Client: The target is the ribonuclease P protein component from Chloroflexota.

Target sequence: MNGSAIGVGKAERLKKSSDFRVVLQKGRFWADDLMGIRARPNAQGITRIGLITSKKIGKAVVRNRVKRLLREASKPLPIAPGWDIVIIARQAAAEAPYREIEACLRKLLKRANLLGEDG

Starting nanobody: EVQLVESGGGLVQPGGSLRLSCAASGRTSSVIAPGWYRQAPGKGRELVAGIATIGGITGYADSVKGRFTISRDNAKNTLYLQMNSLRPEDTAVYYCAFITATLVGGRYVRTDYWGQGTLVTVSS

Predicted complex (target, then binder):
């Protein structure tokens, strides 16, 4: 069974705390006002995305809203496969609307050369 | 477009060692993660060990860490798995896989190439 095409790569959640720690320690870093990202290649060949929200963002309801917006923003993006990415929401994200979160995430991923959009 | 042929499997006693080889031919320039997978009877296929092409980062399943070592020889286009301290639960068909990614119309297309497998049996 040689070669099977899988469409645009599906990202999984980064779950293990040891995997988060490695990305936070050794990943390359990009940041803007609303968030930062750290990214490094992985051996699994499928992109895994972890989310961190600071307690400075607010109470759990606010942090969960920001996490939901980040998940929704990342789903349609053509992110390169084979990367562990941790998105670190900053305090300013607490009040940001979806479109600003999406634009910031897209900008950071583009700066990191992790998006498939070149044109 | 990538052909993979595994070898090196066999019957070995617990505590023994085997070295698996995966000879690759064809177009390998878009490979992002060569790796070894295994499938025990009645179970799904699981990643055992992989190497990221960018940076050479290796990854291992928890069950094999410290016992198995993945390596590659780019000149021979060959991927290896050194398996030490083998246990009966390591019994499985071992598959080499090369995961590729190419840009098509601004989107990544992932294609996975697999070998036919090599049987490893660990039994006293």
């Amino acid at each position: 069974m040689n070669g099977s095409a899988i469409g645009v790569g599906k990202a999984e959640r980064l779950k293990k705390s040891s995997d988060f720690r490695v990305v936070l320690q050794k990943g390359r870093f990009w940041a803007d006002d609303l968030m930062g990202i750290r990214a490094r290649p992985n051996a699994q060949g499928i992109t895994r995305i972890g989310l961190i929200t600071s307690k400075k963002i607010g109470k759990a309801v606010v942090r969960n809203r920001v996490k939901r917006l980040l998940r929704e923003a990342s789903k349609p993006l053509p992110i390169a496969p084979g990367w562990d990415i941790v998105i670190i929401a900053r305090q300013a994200a607490a009040e940001a609307p979806y479109r600003e979160i999406e634009a910031c995430l897209r900008k950071l991923l583009k700066r990191a050369n992790l998006l498939g959009e070149d044109g | 477009e990538v052909q993979l042929v595994e070898s090196g499997g066999g019957l070995v006693q617990p505590g023994g060692s085997l070295r698996l080889s995966c000879a690759a031919s064809g177009r390998t320039s878009s490979v992002i993660a060569p790796g070894w997978y295994r499938q025990a009877p009645g179970k799904g296929r699981e990643l055992v060990a992989g190497i990221a092409t960018i940076g050479g980062i290796t990854g291992y399943a928890d069950s094999v860490k410290g016992r198995f070592t993945i390596s590659r020889d780019n000149a021979k286009n060959t991927l290896y798995l050194q398996m030490n301290s083998l246990r009966p639960e390591d019994t499985a068909v071992y598959y080499c896989a090369f995961i590729t990614a190419t840009l098509v119309g601004g989107r990544y297309v992932r294609t996975d190439y697999w070998g036919q497998g090599t049987l490893v049996t660990v039994s006293s």

Consultant: The structures and binding effects discussed here are all computed, so treat them as plausible estimates rather than measurements.

Client: Numbering sequentially along each chain, what do I32T and I57E do to the nanobody?

Consultant: This variant is a poorer predicted binder, so the starting design remains the parent. In CDR1, Ile32 rests against the target's Gly45 and Pro81; threonine keeps Pro81 and hydrogen-bonds to the Gly45 backbone. In CDR2, Ile57 lies against the target's Arg40 and Pro41; glutamate forms a salt bridge with Arg40 but leaves Pro41. The new polar bonds may not repay the lost nonpolar contact.

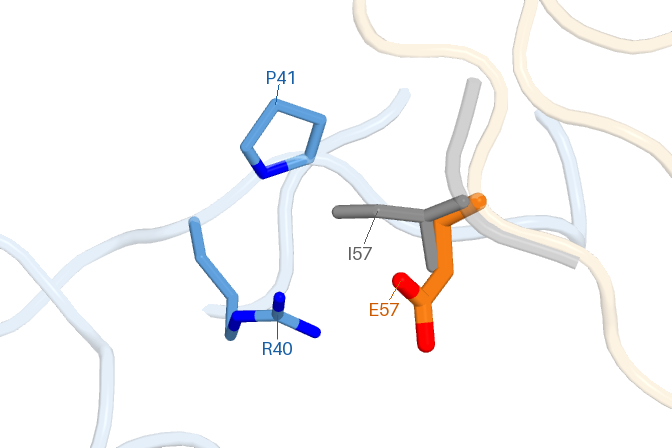
I57E beside Arg40 and Pro41, with the old side chain gray, the new one orange and target residues blue. Only one of the repeated predictions is pictured each time, with dashes for its possible hydrogen bonds; the text goes by what most predictions agree on, which may be fewer bonds.

Client: What about I54V with Y108R?

Consultant: It is predicted to bind far worse, with no reliable placement on the target. The parent's Ile54, in CDR2, touches the target's Pro41, while Tyr108 in CDR3 covers Ile79, Ala80, Pro81 and Gly116. A flexible, charged arginine may be a poor substitute for a ring on that largely nonpolar patch, though this pair alone cannot assign blame.

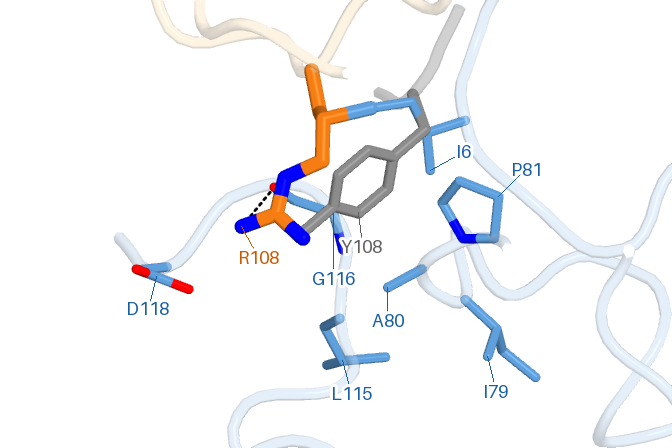
Y108R with the target's Ile79, Ala80, Pro81 and Gly116.

Client: And I51K with D112N?

Consultant: That gives a much poorer predicted binder, whose position is uncertain. Ile51 in CDR2 only grazes the target's Ala43, and Asp112 in CDR3 makes backbone hydrogen bonds with the target's Gly3 and Ser4. Asparagine could make those too, so the contacts don't explain the result. Ile51 usually points into a nanobody's core, where lysine might be disruptive.

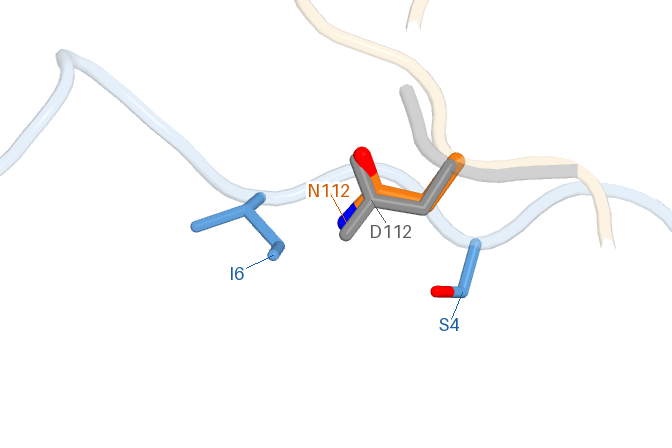
D112N overlaid on the parent's pose, near the target's Ser4 and Ile6.

Client: How does A33W with I54M fare?

Consultant: Predicted binding is far worse, and no dependable complex emerges. Ala33 in CDR1 lightly brushes the target's Ala43 and Gly45, so there may be too little room for tryptophan. Methionine also replaces the branched side chain that meets the target's Pro41, and either change could be responsible.

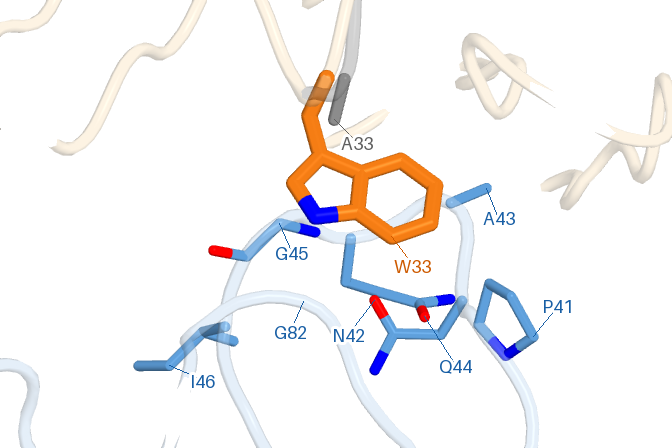
A33W overlaid on the parent's pose, by the target's Ala43, Gln44 and Gly45.

Client: Suppose I54V is paired with L103Y?

Consultant: This is a better predicted binder and becomes the parent. Val54 keeps the target's Pro41 and adds Trp83. In CDR3, Leu103 meets only the target's Gly116, whereas tyrosine also reaches Glu117, and the binder's Tyr108 picks up Pro78. The broader ring plausibly covers more of the target's tail, but the credit is shared. Since Val54 is tolerated here, Y108R looks the likelier cause of the earlier setback.

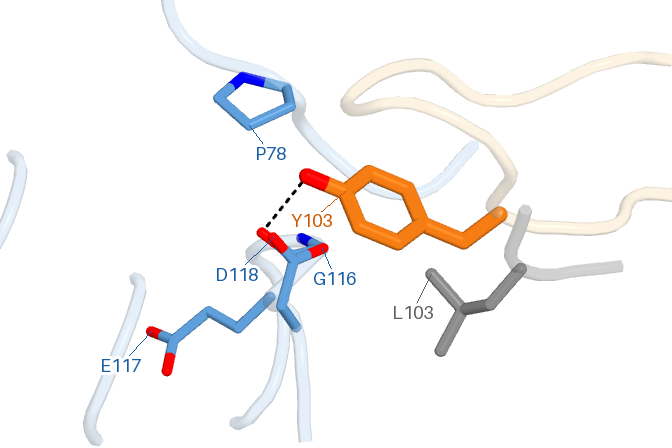
L103Y with the target's Pro78, Gly116, Glu117 and Asp118.

Client: What happens with V109Y and R110Y in CDR3?

Consultant: The variant is predicted to bind much worse than the new parent. Val109 hardly reaches the target's Ile6 and Val8, while tyrosine settles against Val8. Tyr110 contacts the target's Gly9, Ile46 and Pro81, but Arg110's backbone hydrogen bond with Ile6 is gone. The rings may pull the loop out of alignment with the target's N-terminal strand.

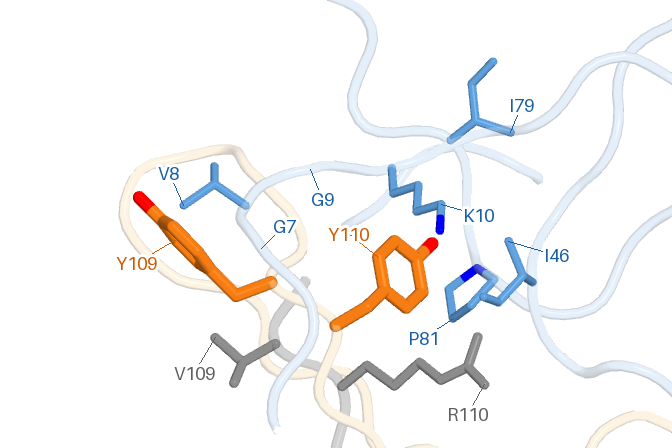
V109Y and R110Y among the target's Val8, Gly9, Ile46 and Pro81.

Client: What of Y103E with G106W?

Consultant: It is a far poorer predicted binder, with no convincing binding mode. Glutamate removes the ring lying on the target's Gly116 and Glu117 and brings negative charge toward an acidic tail, which may repel it. Gly106 in CDR3 just skims the target's Pro78, and tryptophan there could crowd the interface or strain the loop.

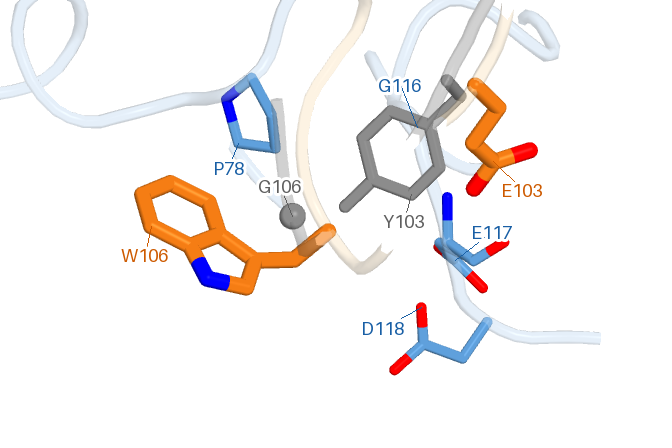
Y103E and G106W overlaid on the parent's pose, near the target's Pro78, Glu117 and Asp118.

Client: And V109E with D112T?

Consultant: The pair is predicted to bind far worse, leaving the nanobody's placement unresolved. Glutamate puts a charge where Val109 sits loosely by the target's nonpolar Ile6 and Val8. Threonine adds branching beside the backbone that bonds to the target's Ser4. Either might upset the pairing with that strand.

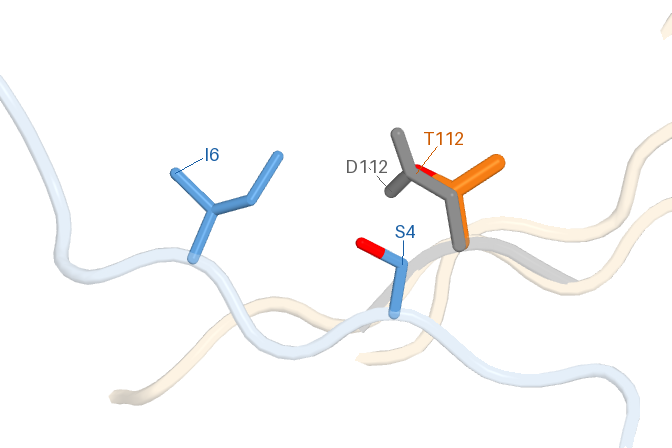
D112T overlaid on the parent's pose, beside the target's Ser4 and Ile6.

Client: How about G55E with D112A?

Consultant: This variant is predicted to bind better, and both replacements carry forward. Gly55 in CDR2 has no lasting contact, but glutamate forms a salt bridge with the target's Arg28 and leans on Pro41. Ala112 keeps the backbone bond to the target's Ser4 and adds contact with Ile6, a natural partner for a methyl group. The binder's Ile99 now touches Ile6 too, Arg110 gains a hydrogen bond to the Ile6 backbone, and Tyr108 pairs its backbone with Gly9. Charge matching and a snugger strand may both contribute.

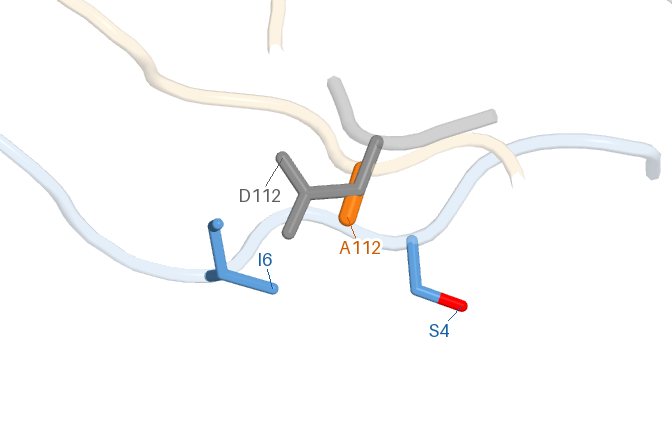
D112A with the target's Ser4 and Ile6.

Client: What do I32F and Y113L do?

Consultant: They make a much poorer predicted binder than the updated parent, without a trustworthy pose. Phenylalanine may be too bulky for Ile32's place against the target's Gly45 and Pro81. At the end of CDR3, leucine removes the flat ring that Tyr113 lays on the target's Asn2 and Gly3. The two effects cannot be separated.

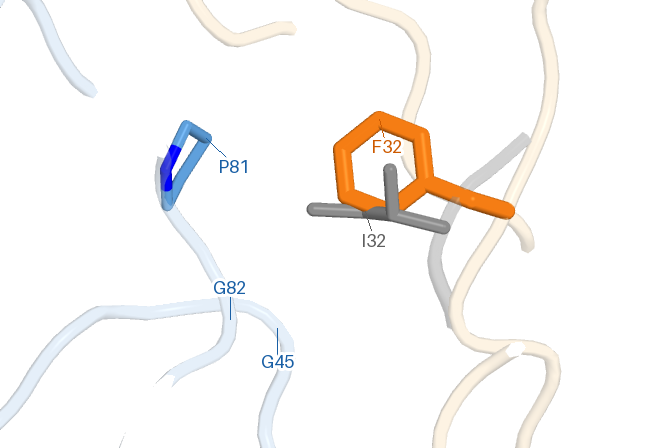
I32F overlaid on the parent's pose, by the target's Gly45, Pro81 and Gly82.

Client: And Y103L together with A112L?

Consultant: Binding is predicted to be far worse. In this parent, Tyr103 spans the target's Pro78, Gly116, Glu117 and Asp118, and hydrogen-bonds to Asp118; leucine retains only Gly116 and Glu117. Leu112 keeps alanine's contacts with the target's Ser4 and Ile6. Elsewhere, framework Val2 loses its hydrogen bond to the target's Asn2, framework Leu47 leaves Gln44, and Arg110 loses its bond to the Gly45 backbone, suggesting a wider shift in the fit.

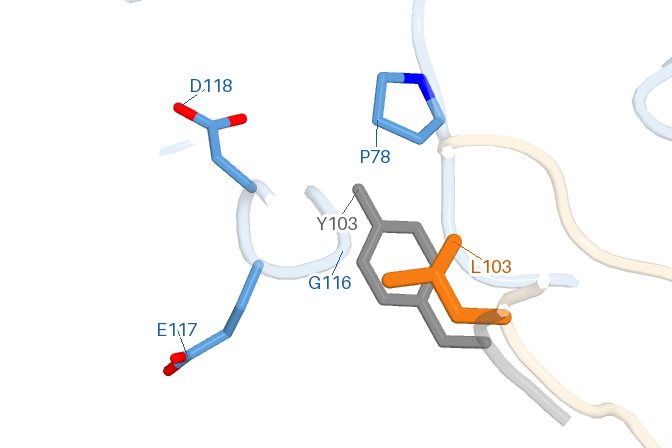
Y103L beside the target's Pro78, Gly116, Glu117 and Asp118.

Client: What about Y103R with R110L?

Consultant: That is a poorer predicted binder. Arg103 touches the target's Gly116 and bonds to the Glu117 backbone, but gives up Pro78 and Asp118. Leu110 preserves the backbone pairing with the target's Ile6 and Gly7 and still meets Ile46 and Pro81, yet cannot make arginine's side-chain bonds to the Ile6 and Gly45 backbones. The binder's Ala101 also leaves Pro81. Leucine seems to reproduce only the nonpolar part of arginine's role.

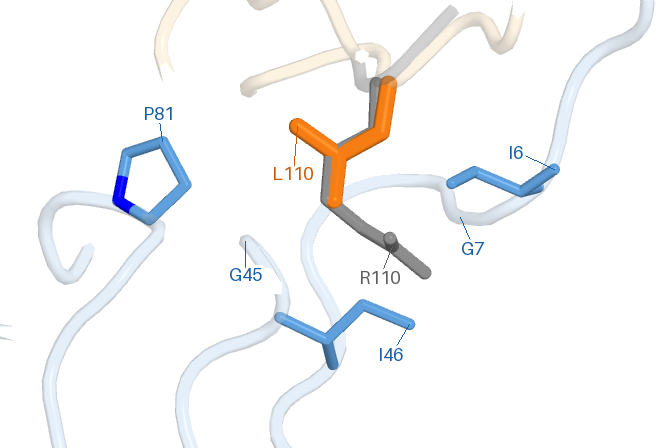
R110L among the target's Ile6, Gly7, Gly45, Ile46 and Pro81.

Client: How does I32G with V54W turn out?

Consultant: It is predicted to bind much worse, and no clear docking position is found. Glycine strips away the side chain resting on the target's Gly45 and Pro81. Tryptophan may overfill the space by the target's Pro41 and Trp83 that valine occupies.

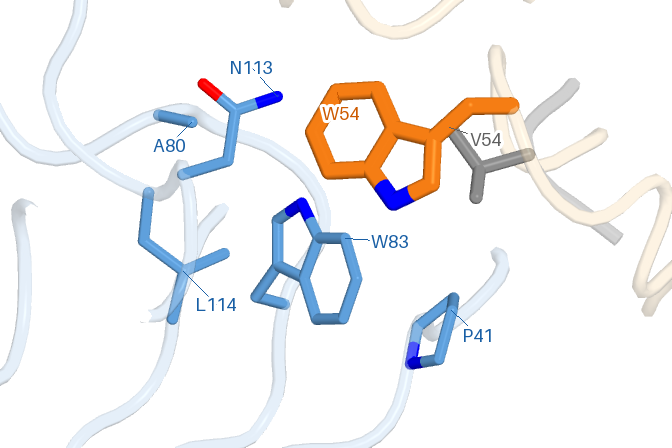
V54W with the target's Pro41, Ala80 and Trp83.

Client: And I57L with Y113N?

Consultant: The result is a far poorer predicted binder, again with an uncertain pose. Leucine stays nonpolar but changes the shape presented to the target's Arg40 and Pro41. Asparagine takes the ring off the target's Asn2 and Gly3. Both variants lacking Tyr113 fare badly, which hints that the ring matters, although each carries another replacement.

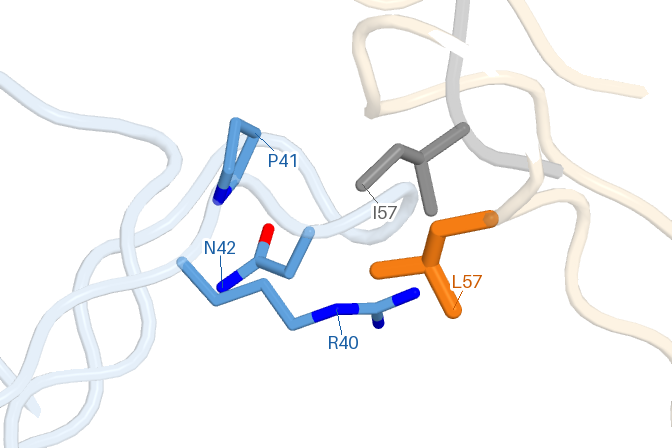
I57L overlaid on the parent's pose, near the target's Arg40, Pro41 and Asn42.

Client: What happens with G106R and R110Q?

Consultant: This variant is predicted to bind worse, so the parent stays. Arg106 turns glycine's glancing approach to the target's Asp118 into a salt bridge. Gln110 keeps the backbone pairing with the target's Ile6, the bond to Gly45 and contact with Ile6 and Pro81, but loses Gly7, Ile46 and the side-chain bond to Ile6. The binder's Val2 also loses its bond to Asn2. The salt bridge apparently does not offset these losses.

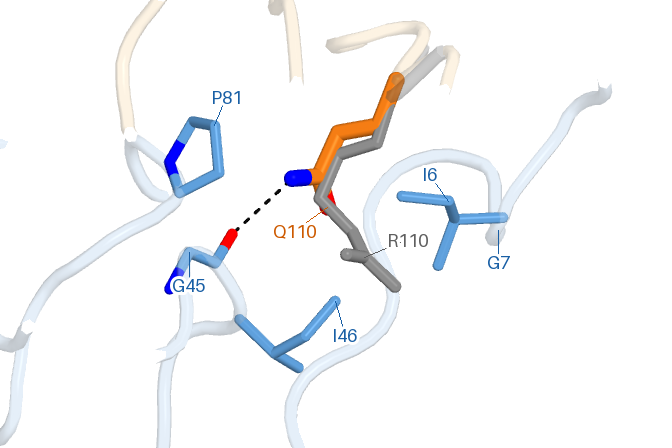
R110Q with the target's Ile6, Gly7, Gly45, Ile46 and Pro81.

Client: And I57S with I99M?

Consultant: It is a much poorer predicted binder, with no credible arrangement on the target. Serine offers little surface to the target's Arg40 and Pro41, while methionine replaces a branched CDR3 side chain against the target's Ile6 with a longer, more flexible one. Either could loosen the fit.

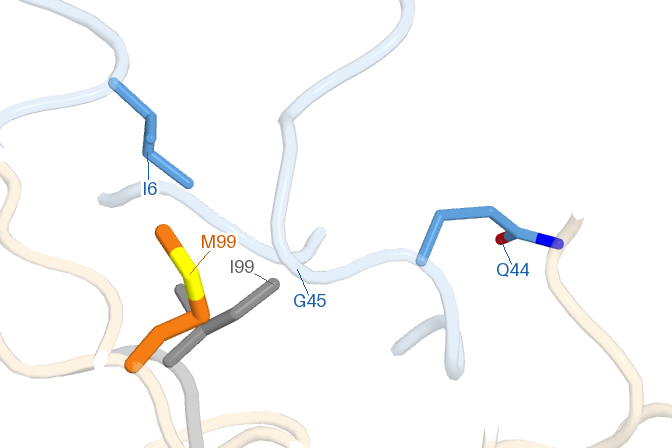
I99M overlaid on the parent's pose, near the target's Ile6, Gln44 and Gly45.

Client: Which design is best overall?

Consultant: The one carrying I54V, G55E, L103Y and D112A. It is predicted to bind far better than the start, with moderate confidence in the modelled interface.

Final sequence: EVQLVESGGGLVQPGGSLRLSCAASGRTSSVIAPGWYRQAPGKGRELVAGIATVEGITGYADSVKGRFTISRDNAKNTLYLQMNSLRPEDTAVYYCAFITATYVGGRYVRTAYWGQGTLVTVSS

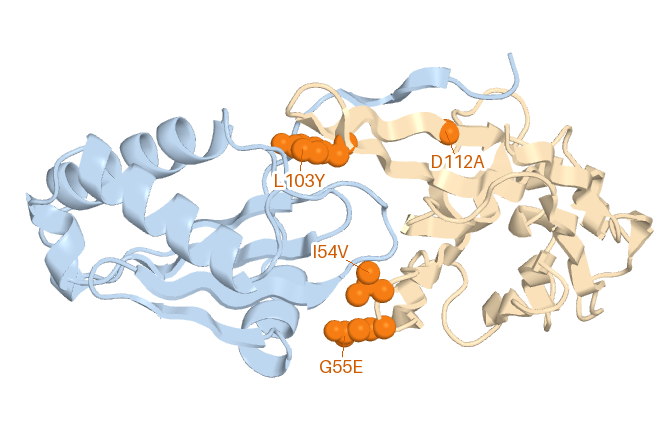
The whole final complex, with the target pale blue, the binder pale orange and side chains that differ from the start as orange spheres.

Client: What does this target want from a binder?

Consultant: The predictions favor a CDR3 whose backbone pairs with the target's N-terminal stretch at Ser4, Ile6, Gly7 and Gly9. Along it, they favor the binder's Arg110 for combined packing and hydrogen bonding, small Ala112 and branched Ile99 beside the target's Ile6, and tyrosines at binder positions 103, 108 and 113 to cover the acidic tail, the Pro78 to Pro81 loop and the N-terminus, respectively.

They also favor branched nonpolar side chains at binder position 32, against the target's Gly45 and Pro81, and at 54 and 57, around Pro41, with Glu55 facing the target's Arg28. They argue against large rings at binder positions 32, 33, 54 and 110, an acid at 103, and trading existing packing for a salt bridge. Because every variant changes two positions, these preferences remain inferences about each one.